Mutating a minibinder against an Oscillospiraceae flavodoxin

The target is flavodoxin from an Oscillospiraceae bacterium.

Target sequence: MSRKLVAYFSAEGTTAKKAELLKEATDADIYEIQPEVPYSEADVKWRNPLARCNREWIKKAKIALSDNNANIENYDVIFLAFPIWYFTAPLIIRSFLDAYDFSGRKIVIFATSGGSDFKKAVDFIKDYAKGAEVIEGAMLNEVSSAGELKYITEAY

Starting binder: VSIAEKVAKAGSPSEAIRILRKEKDEIRKERDELDDENKKKKKEEIRQKIADIMDAIQALYSAMAEEGDDDDEIEFELLTLLPELMDIAFQL

In silico complex, binder last:
């Protein structure tokens, strides 16, 4: 029986709600990926050129994580969920992938977005997920119940 | 000729920014000319062009930083381009 973790990043709460549905559908443990310095509402207002998210993006900043407590070594399958930022995964996801050893594990990708698909994010994660099998899960935008996710997640 | 090649051949960061703004303006015009009956594929092509410009912005920033070129006005102009591009994509 696979040991399963839902790991997610959420700046505005939307992805967090979808991660709870993933947890319910899979009976997984859950872990929130958080930066050491939390994003404020102003920090994610991308229409402001000087917003923190934009300044971090242009530098490809290394985002410090709040802790190292995901215990990835205990899991066989990671359901990884995040919003799409700048057509791809947020930089904090790179920090998460760099902080742990994912070798020999499956990473199943889920994303939320205002209109972009997550193909570019999947390619990004393949580049950083050392020795893991990276699998396209689904976009979560229109998911409203755990039942909708069971079909996608039951093989894991 | 790719956007990355045009930017690499620019004689200065200011010229590179002018090239990037021209590309942005051309993409905005291309979006504005889309027919409602146009296929999803044309919208995806425009999104890819926007992503290519954004990659070029990061590449220019990285090249300037690697050479120790700390120009706050150039950094601000690059940061100004980003939300303009994302807004074009948002309205597709």
């Amino acid at each position: 029986m696979s040991r399963k973790l839902v790991a997610y990043f959420s700046a505005e709460g939307t992805t967090a709600k979808k991660a709870e549905l993933l947890k319910e559908a899979t009976d997984a443990d859950i872990y929130e990926i958080q930066p050491e310095v939390p994003y404020s509402e102003a920090d994610v207002k991308w229409r402001n050129p000087l917003a923190r998210c934009n300044r971090e993006w242009i530098k490809k900043a290394k985002i410090a994580l709040s802790d190292n407590n995901a215990n990835i070594e205990n899991y066989d399958v990671i359901f990884l969920a995040f919003p799409i930022w700048y057509f791809t995964a947020p930089l904090i996801i790179r920090s998460f992938l760099d902080a742990y050893d994912f070798s020999g594990r499956k990473i199943v990708i889920f994303a939320t977005s205002g209109g972009s698909d997550f193909k570019k994010a999947v390619d990004f994660i393949k580049d950083y997920a050392k020795g893991a099998e990276v699998i396209e899960g689904a976009m979560l935008n229109e998911v409203s119940s755990a039942g909708e996710l069971k079909y996608i997640t039951e093989a894991y | 000729v790719s956007i990355a090649e045009k930017v690499a051949k620019a004689g200065s960061p200011s010229e590179a920014i002018r090239i990037l703004r021209k590309e942005k303006d051309e993409i905005r015009k291309e979006r504005d000319e889309l027919d409602d009956e146009n296929k999803k594929k044309k919208k995806e092509e425009i999104r890819q062009k926007i992503a290519d410009i954004m990659d070029a912005i990061q590449a220019l920033y990285s090249a300037m930083a690697e050479e120790g070129d700390d120009d706050d006005e150039i950094e601000f102009e690059l940061l100004t381009l980003l939300p303009e591009l994302m807004d074009i994509a948002f309205q597709l």

Every structure and outcome here is a computed prediction, not a measurement.

What happens to binding when the starting design, our first parent, takes Q58→Y and F90→N? Prediction: it likely goes down. The binder's Q58, on helix 3, hydrogen-bonds to the backbone of target W57. Tyrosine leaves W57 and rests against target I58 and K60. N90 picks up target W46, but perhaps too weakly to compensate.

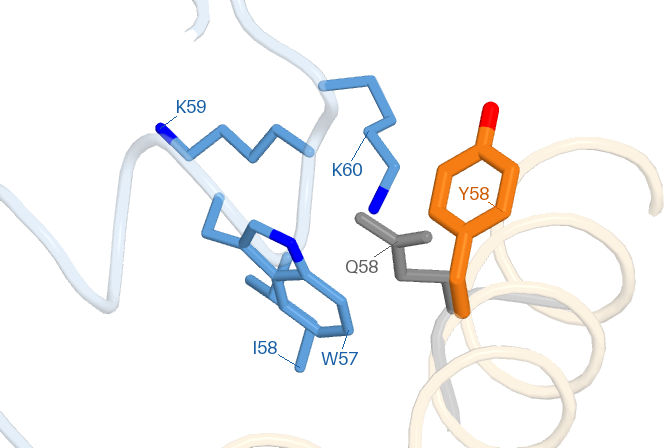
Q58→Y near target W57, I58, K59 and K60, with the old side chain gray, the new one orange and target residues blue. The close-ups each come from a single predicted structure, whose polar contacts are dashed; the discussion ignores those that don't recur across predictions.

If we make L82→A, D87→R and A89→P on helix 4, do we lose affinity? Prediction: yes, affinity falls. Alanine keeps target W57 but cannot reach N54 or Y86. Arginine replaces a salt bridge to target R47 with a like charge, and proline, a poor helix former, loses target F87. Any of these could contribute.

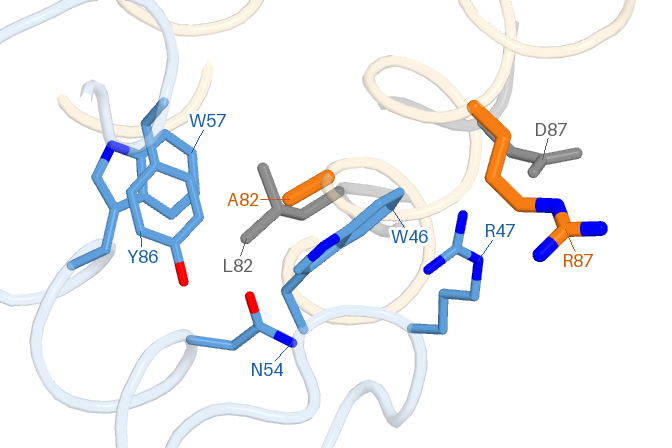
D87→R and L82→A near target W46, R47, N54, W57 and Y86.

Does the variant with R47→A and D55→Q hold on to the target more tightly? Prediction: seemingly not; its grip stays similar. The binder's own R47, on helix 3, only grazes target F87 and G115, so alanine gives up little. Glutamine drops the salt bridge to target K120, suggesting that this pairing is dispensable. The parent stays.

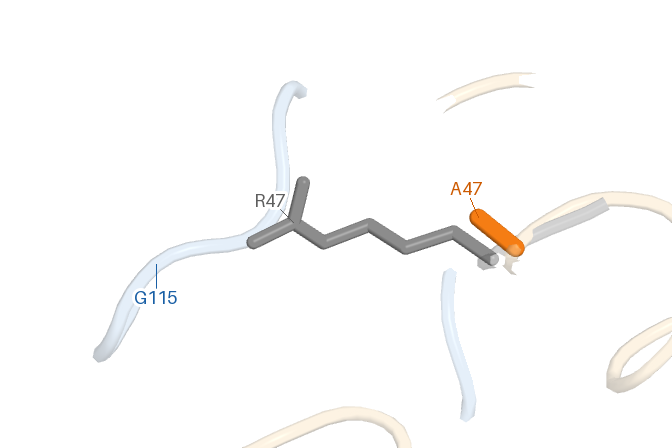
The binder's R47→A near target G115.

Do Q58→H, F76→E and L82→Y compromise recognition of the target? Prediction: yes, severely. Histidine moves the backbone hydrogen bond from target W57 to I58. Glutamate hardly reaches target L50, which phenylalanine covered, and tyrosine trades target Y86 for I58. The binder's M54 and I57 also lose target W57, so disrupted packing around that tryptophan may be part of the cost.

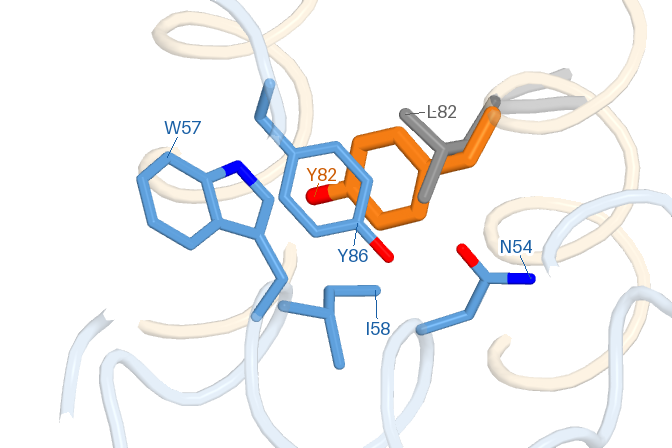
L82→Y among target N54, W57, I58 and Y86.

What happens to binding with K39→D and A89→N? Prediction: it likely goes up. Position 39 lies in a binder loop and makes no lasting target contact in either form. N89 sits against target F87, as alanine did. The contacts do not explain the gain, and neither mutation can be credited alone. Both carry forward into the new parent.

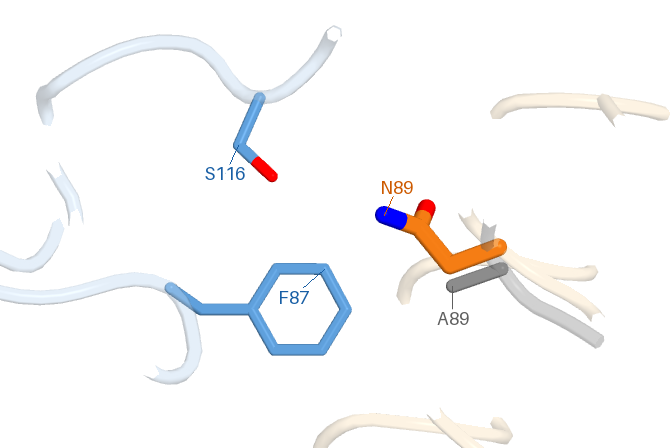
A89→N near target F87 and S116.

If we make R47→E, L79→Y and P83→L, do we lose affinity? Prediction: yes, it drops. Glutamate brings a negative charge close to target D117. On helix 4, tyrosine keeps leucine's contacts with target P49, N54, R55 and I58 and adds L50, while L83 meets target W46, R47 and P49 just as proline did. Repulsion or extra bulk may be responsible.

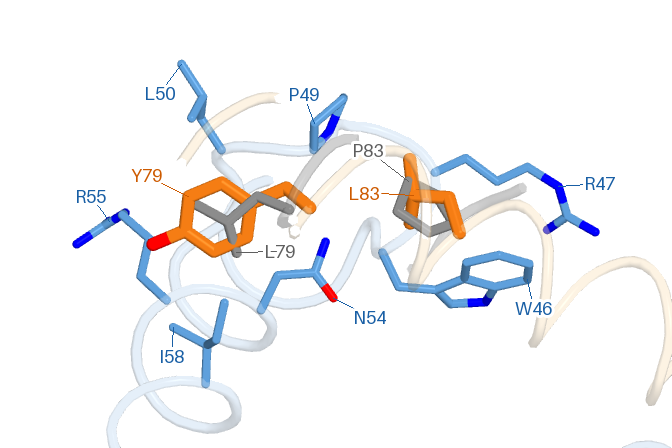
L79→Y and P83→L against target W46, R47, P49, L50, N54, R55 and I58.

Does the variant with R47→M and F90→D hold on more tightly? Prediction: seemingly not; its grip is about the same. Methionine settles against target S116. At position 90, aspartate exchanges the parent's ring contact with target W46 for a salt bridge to target R47. The gains and losses may cancel, and neither mutation is kept.

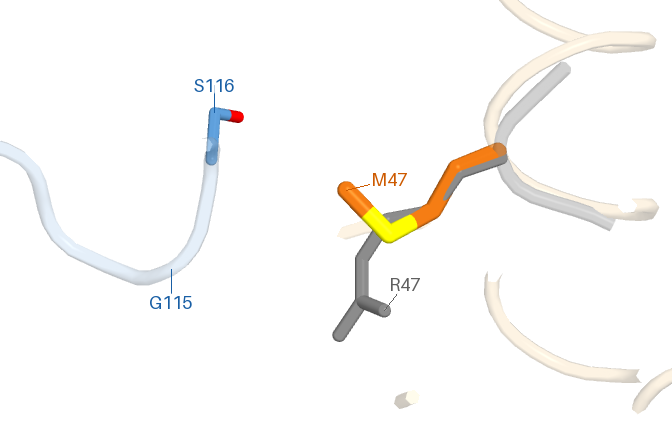
The binder's R47→M near target G115 and S116.

Do I50→V and I57→L compromise recognition? Prediction: no, recognition is essentially unaffected. Both are conservative swaps on helix 3. Valine still touches target F87, and leucine still lies against target W57 and I58. These positions appear to tolerate modest changes in hydrophobic shape, and the parent stands.

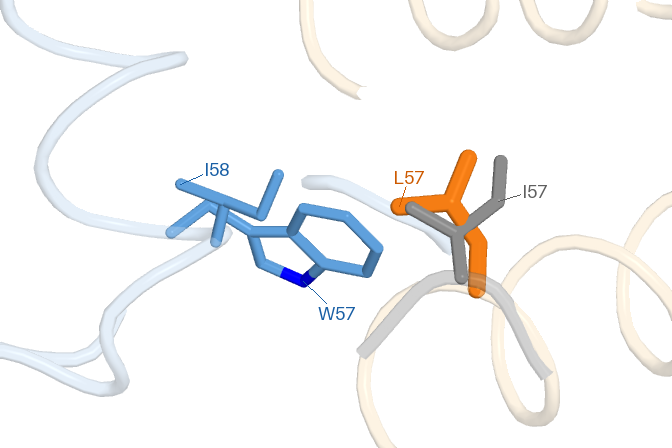
I57→L beside target W57 and I58.

What happens to binding with F76→M and L79→V? Prediction: it likely goes down. Methionine maintains the contact with target L50, but the shorter valine keeps only target P49 and I58, losing N54 and R55. The binder's neighboring L78 also comes off target I58. Thinner packing over this patch is a plausible cause.

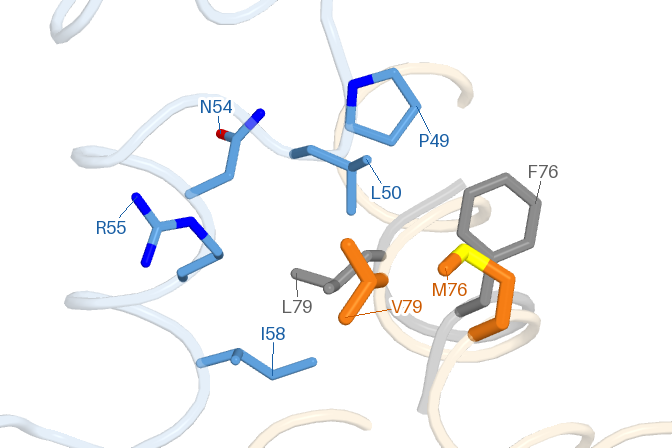
L79→V and F76→M near target P49, L50, N54, R55 and I58.

If we make D55→E and I57→V, do we lose affinity? Prediction: no, affinity is kept. In this parent, D55 only brushes target K120, and the longer glutamate forms a salt bridge with it. Valine holds target I58 but loses W57. With no clear net gain, we keep the parent.

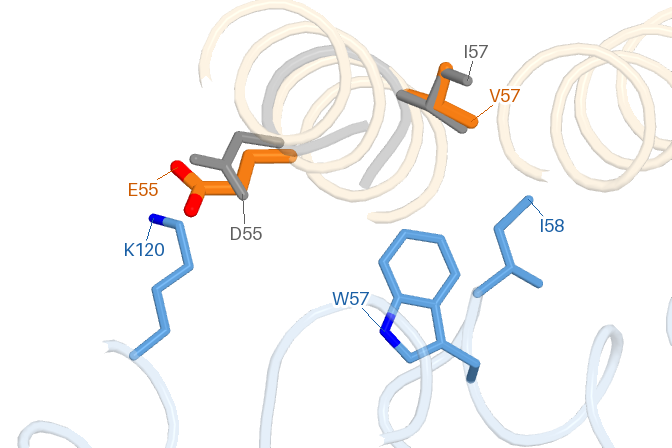
I57→V and D55→E with target W57, I58 and K120.

Does the variant with Y61→M and L79→F hold on more tightly? Prediction: seemingly not; its grip loosens. Methionine, on helix 3, meets target I58 and K59 as tyrosine did. Phenylalanine gains target L50 but loses N54, and the binder's I57 and L78 slip off target W57 and I58, respectively. A rigid ring may fit less well here than leucine.

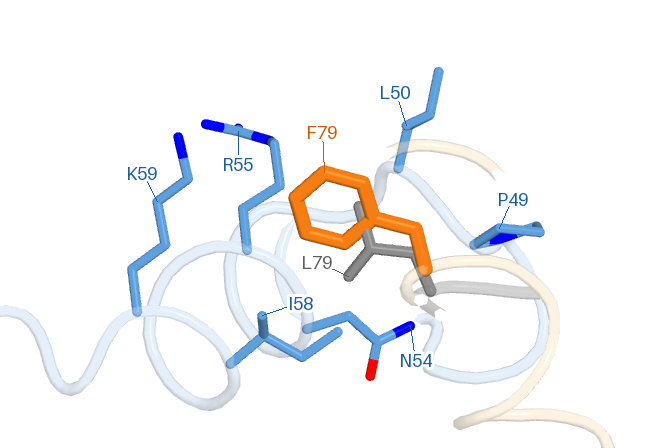
L79→F near target P49, L50, N54, R55, I58 and K59.

Do A51→S, P83→V and D87→E compromise recognition? Prediction: no, recognition improves. Serine, on helix 3, stays against target F87 and adds a hydrogen bond to target K120. Valine keeps proline's contacts with target W46, R47 and P49 and restores a backbone NH, which may suit the helix. Glutamate preserves the salt bridge to target R47, though it leaves W46. Their separate contributions are unknown, and all three enter the new parent.

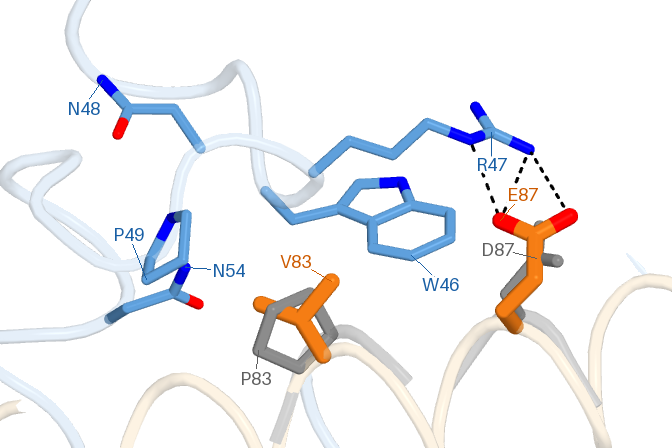
P83→V and D87→E near target W46, R47, N48, P49 and N54.

What happens to binding with Q58→N, L79→I and L82→Q? Prediction: it likely goes down sharply. The shorter asparagine hydrogen-bonds to target K60 instead of the W57 backbone. Isoleucine keeps leucine's partners, but Q82 exchanges packing against target N54, W57 and Y86 for a hydrogen bond to W57. The binder's M54 and I57 lose that tryptophan too. New polar contacts, including some to target K59, seem a poor substitute for hydrophobic cover.

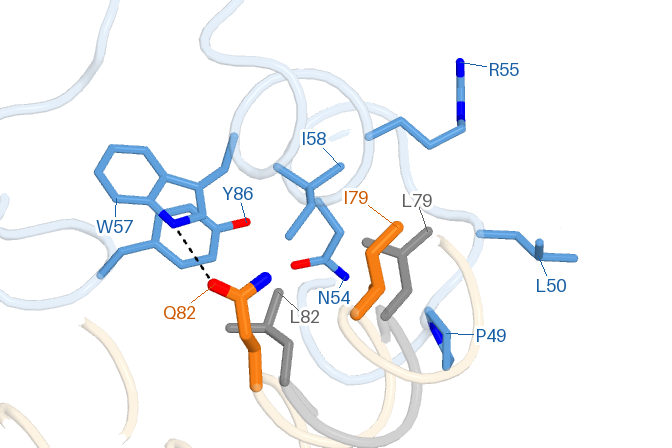
L79→I and L82→Q near target P49, L50, N54, R55, W57, I58 and Y86.

If we make D55→G, F76→I and L79→K, do we lose affinity? Prediction: yes, it falls steeply. The variant cannot be placed reliably on the target, so its contacts are unknown. In the parent, F76 covers target P49 and L50, and L79 covers P49, N54 and I58. Lysine would bring charge to this largely nonpolar patch, isoleucine would remove a ring, and glycine could weaken helix 3.

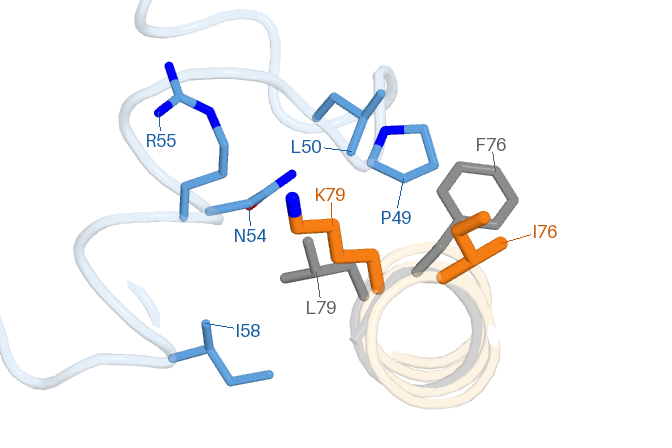
L79→K and F76→I, laid onto the parent's pose, near target P49, L50, N54, R55 and I58.

Does the variant with Q58→W and V83→L hold on more tightly? Prediction: seemingly not; its grip loosens greatly. Tryptophan keeps the hydrogen bond to the backbone of target W57 and adds contact with I58, while leucine touches the same target residues as valine. The contacts do not account for the drop, although both side chains are larger and could be crowded.

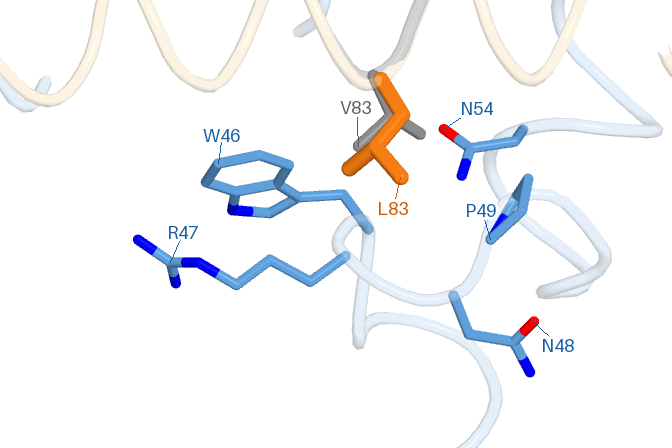
V83→L near target W46, R47, N48, P49 and N54.

The best design by prediction is the last parent, carrying K39→D, A51→S, P83→V, D87→E and A89→N.

Final binder: VSIAEKVAKAGSPSEAIRILRKEKDEIRKERDELDDENDKKKKEEIRQKISDIMDAIQALYSAMAEEGDDDDEIEFELLTLLVELMEINFQL

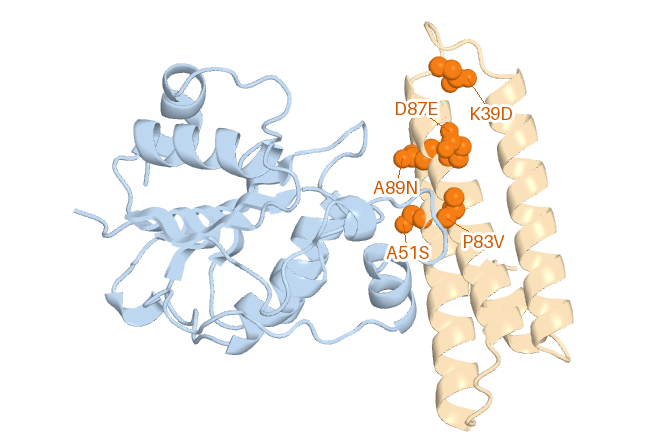
The final complex, with the target pale blue, the binder pale orange and side chains that differ from the start as orange spheres.

What does this target want from a binder? The predictions favor a close-fitting, mostly hydrophobic face on helices 3 and 4. The binder's I50, M54, I57, L82 and M86 cover the target's aromatic W46, W57, Y86 and F87, while Y61, F76, L78 and L79 cover the surface around target P49, L50 and I58. They particularly favor keeping leucine at 79 and 82 and glutamine at 58, which bonds to the backbone of target W57. Every variant that changes one of these fares worse, though always with other mutations present.

Around that core, the predictions favor a compact valine at 83, an acidic residue at 87 facing target R47, and a small hydrogen-bonding residue at 51 near target K120. D39 and N89 help as a pair, for unclear reasons. Binder positions 47, 50, 55, 57 and 90 tolerate some change. The choices to avoid appear to be leucine at 83, polar or charged residues at 76, 79 and 82, and like charges facing target R47 or D117.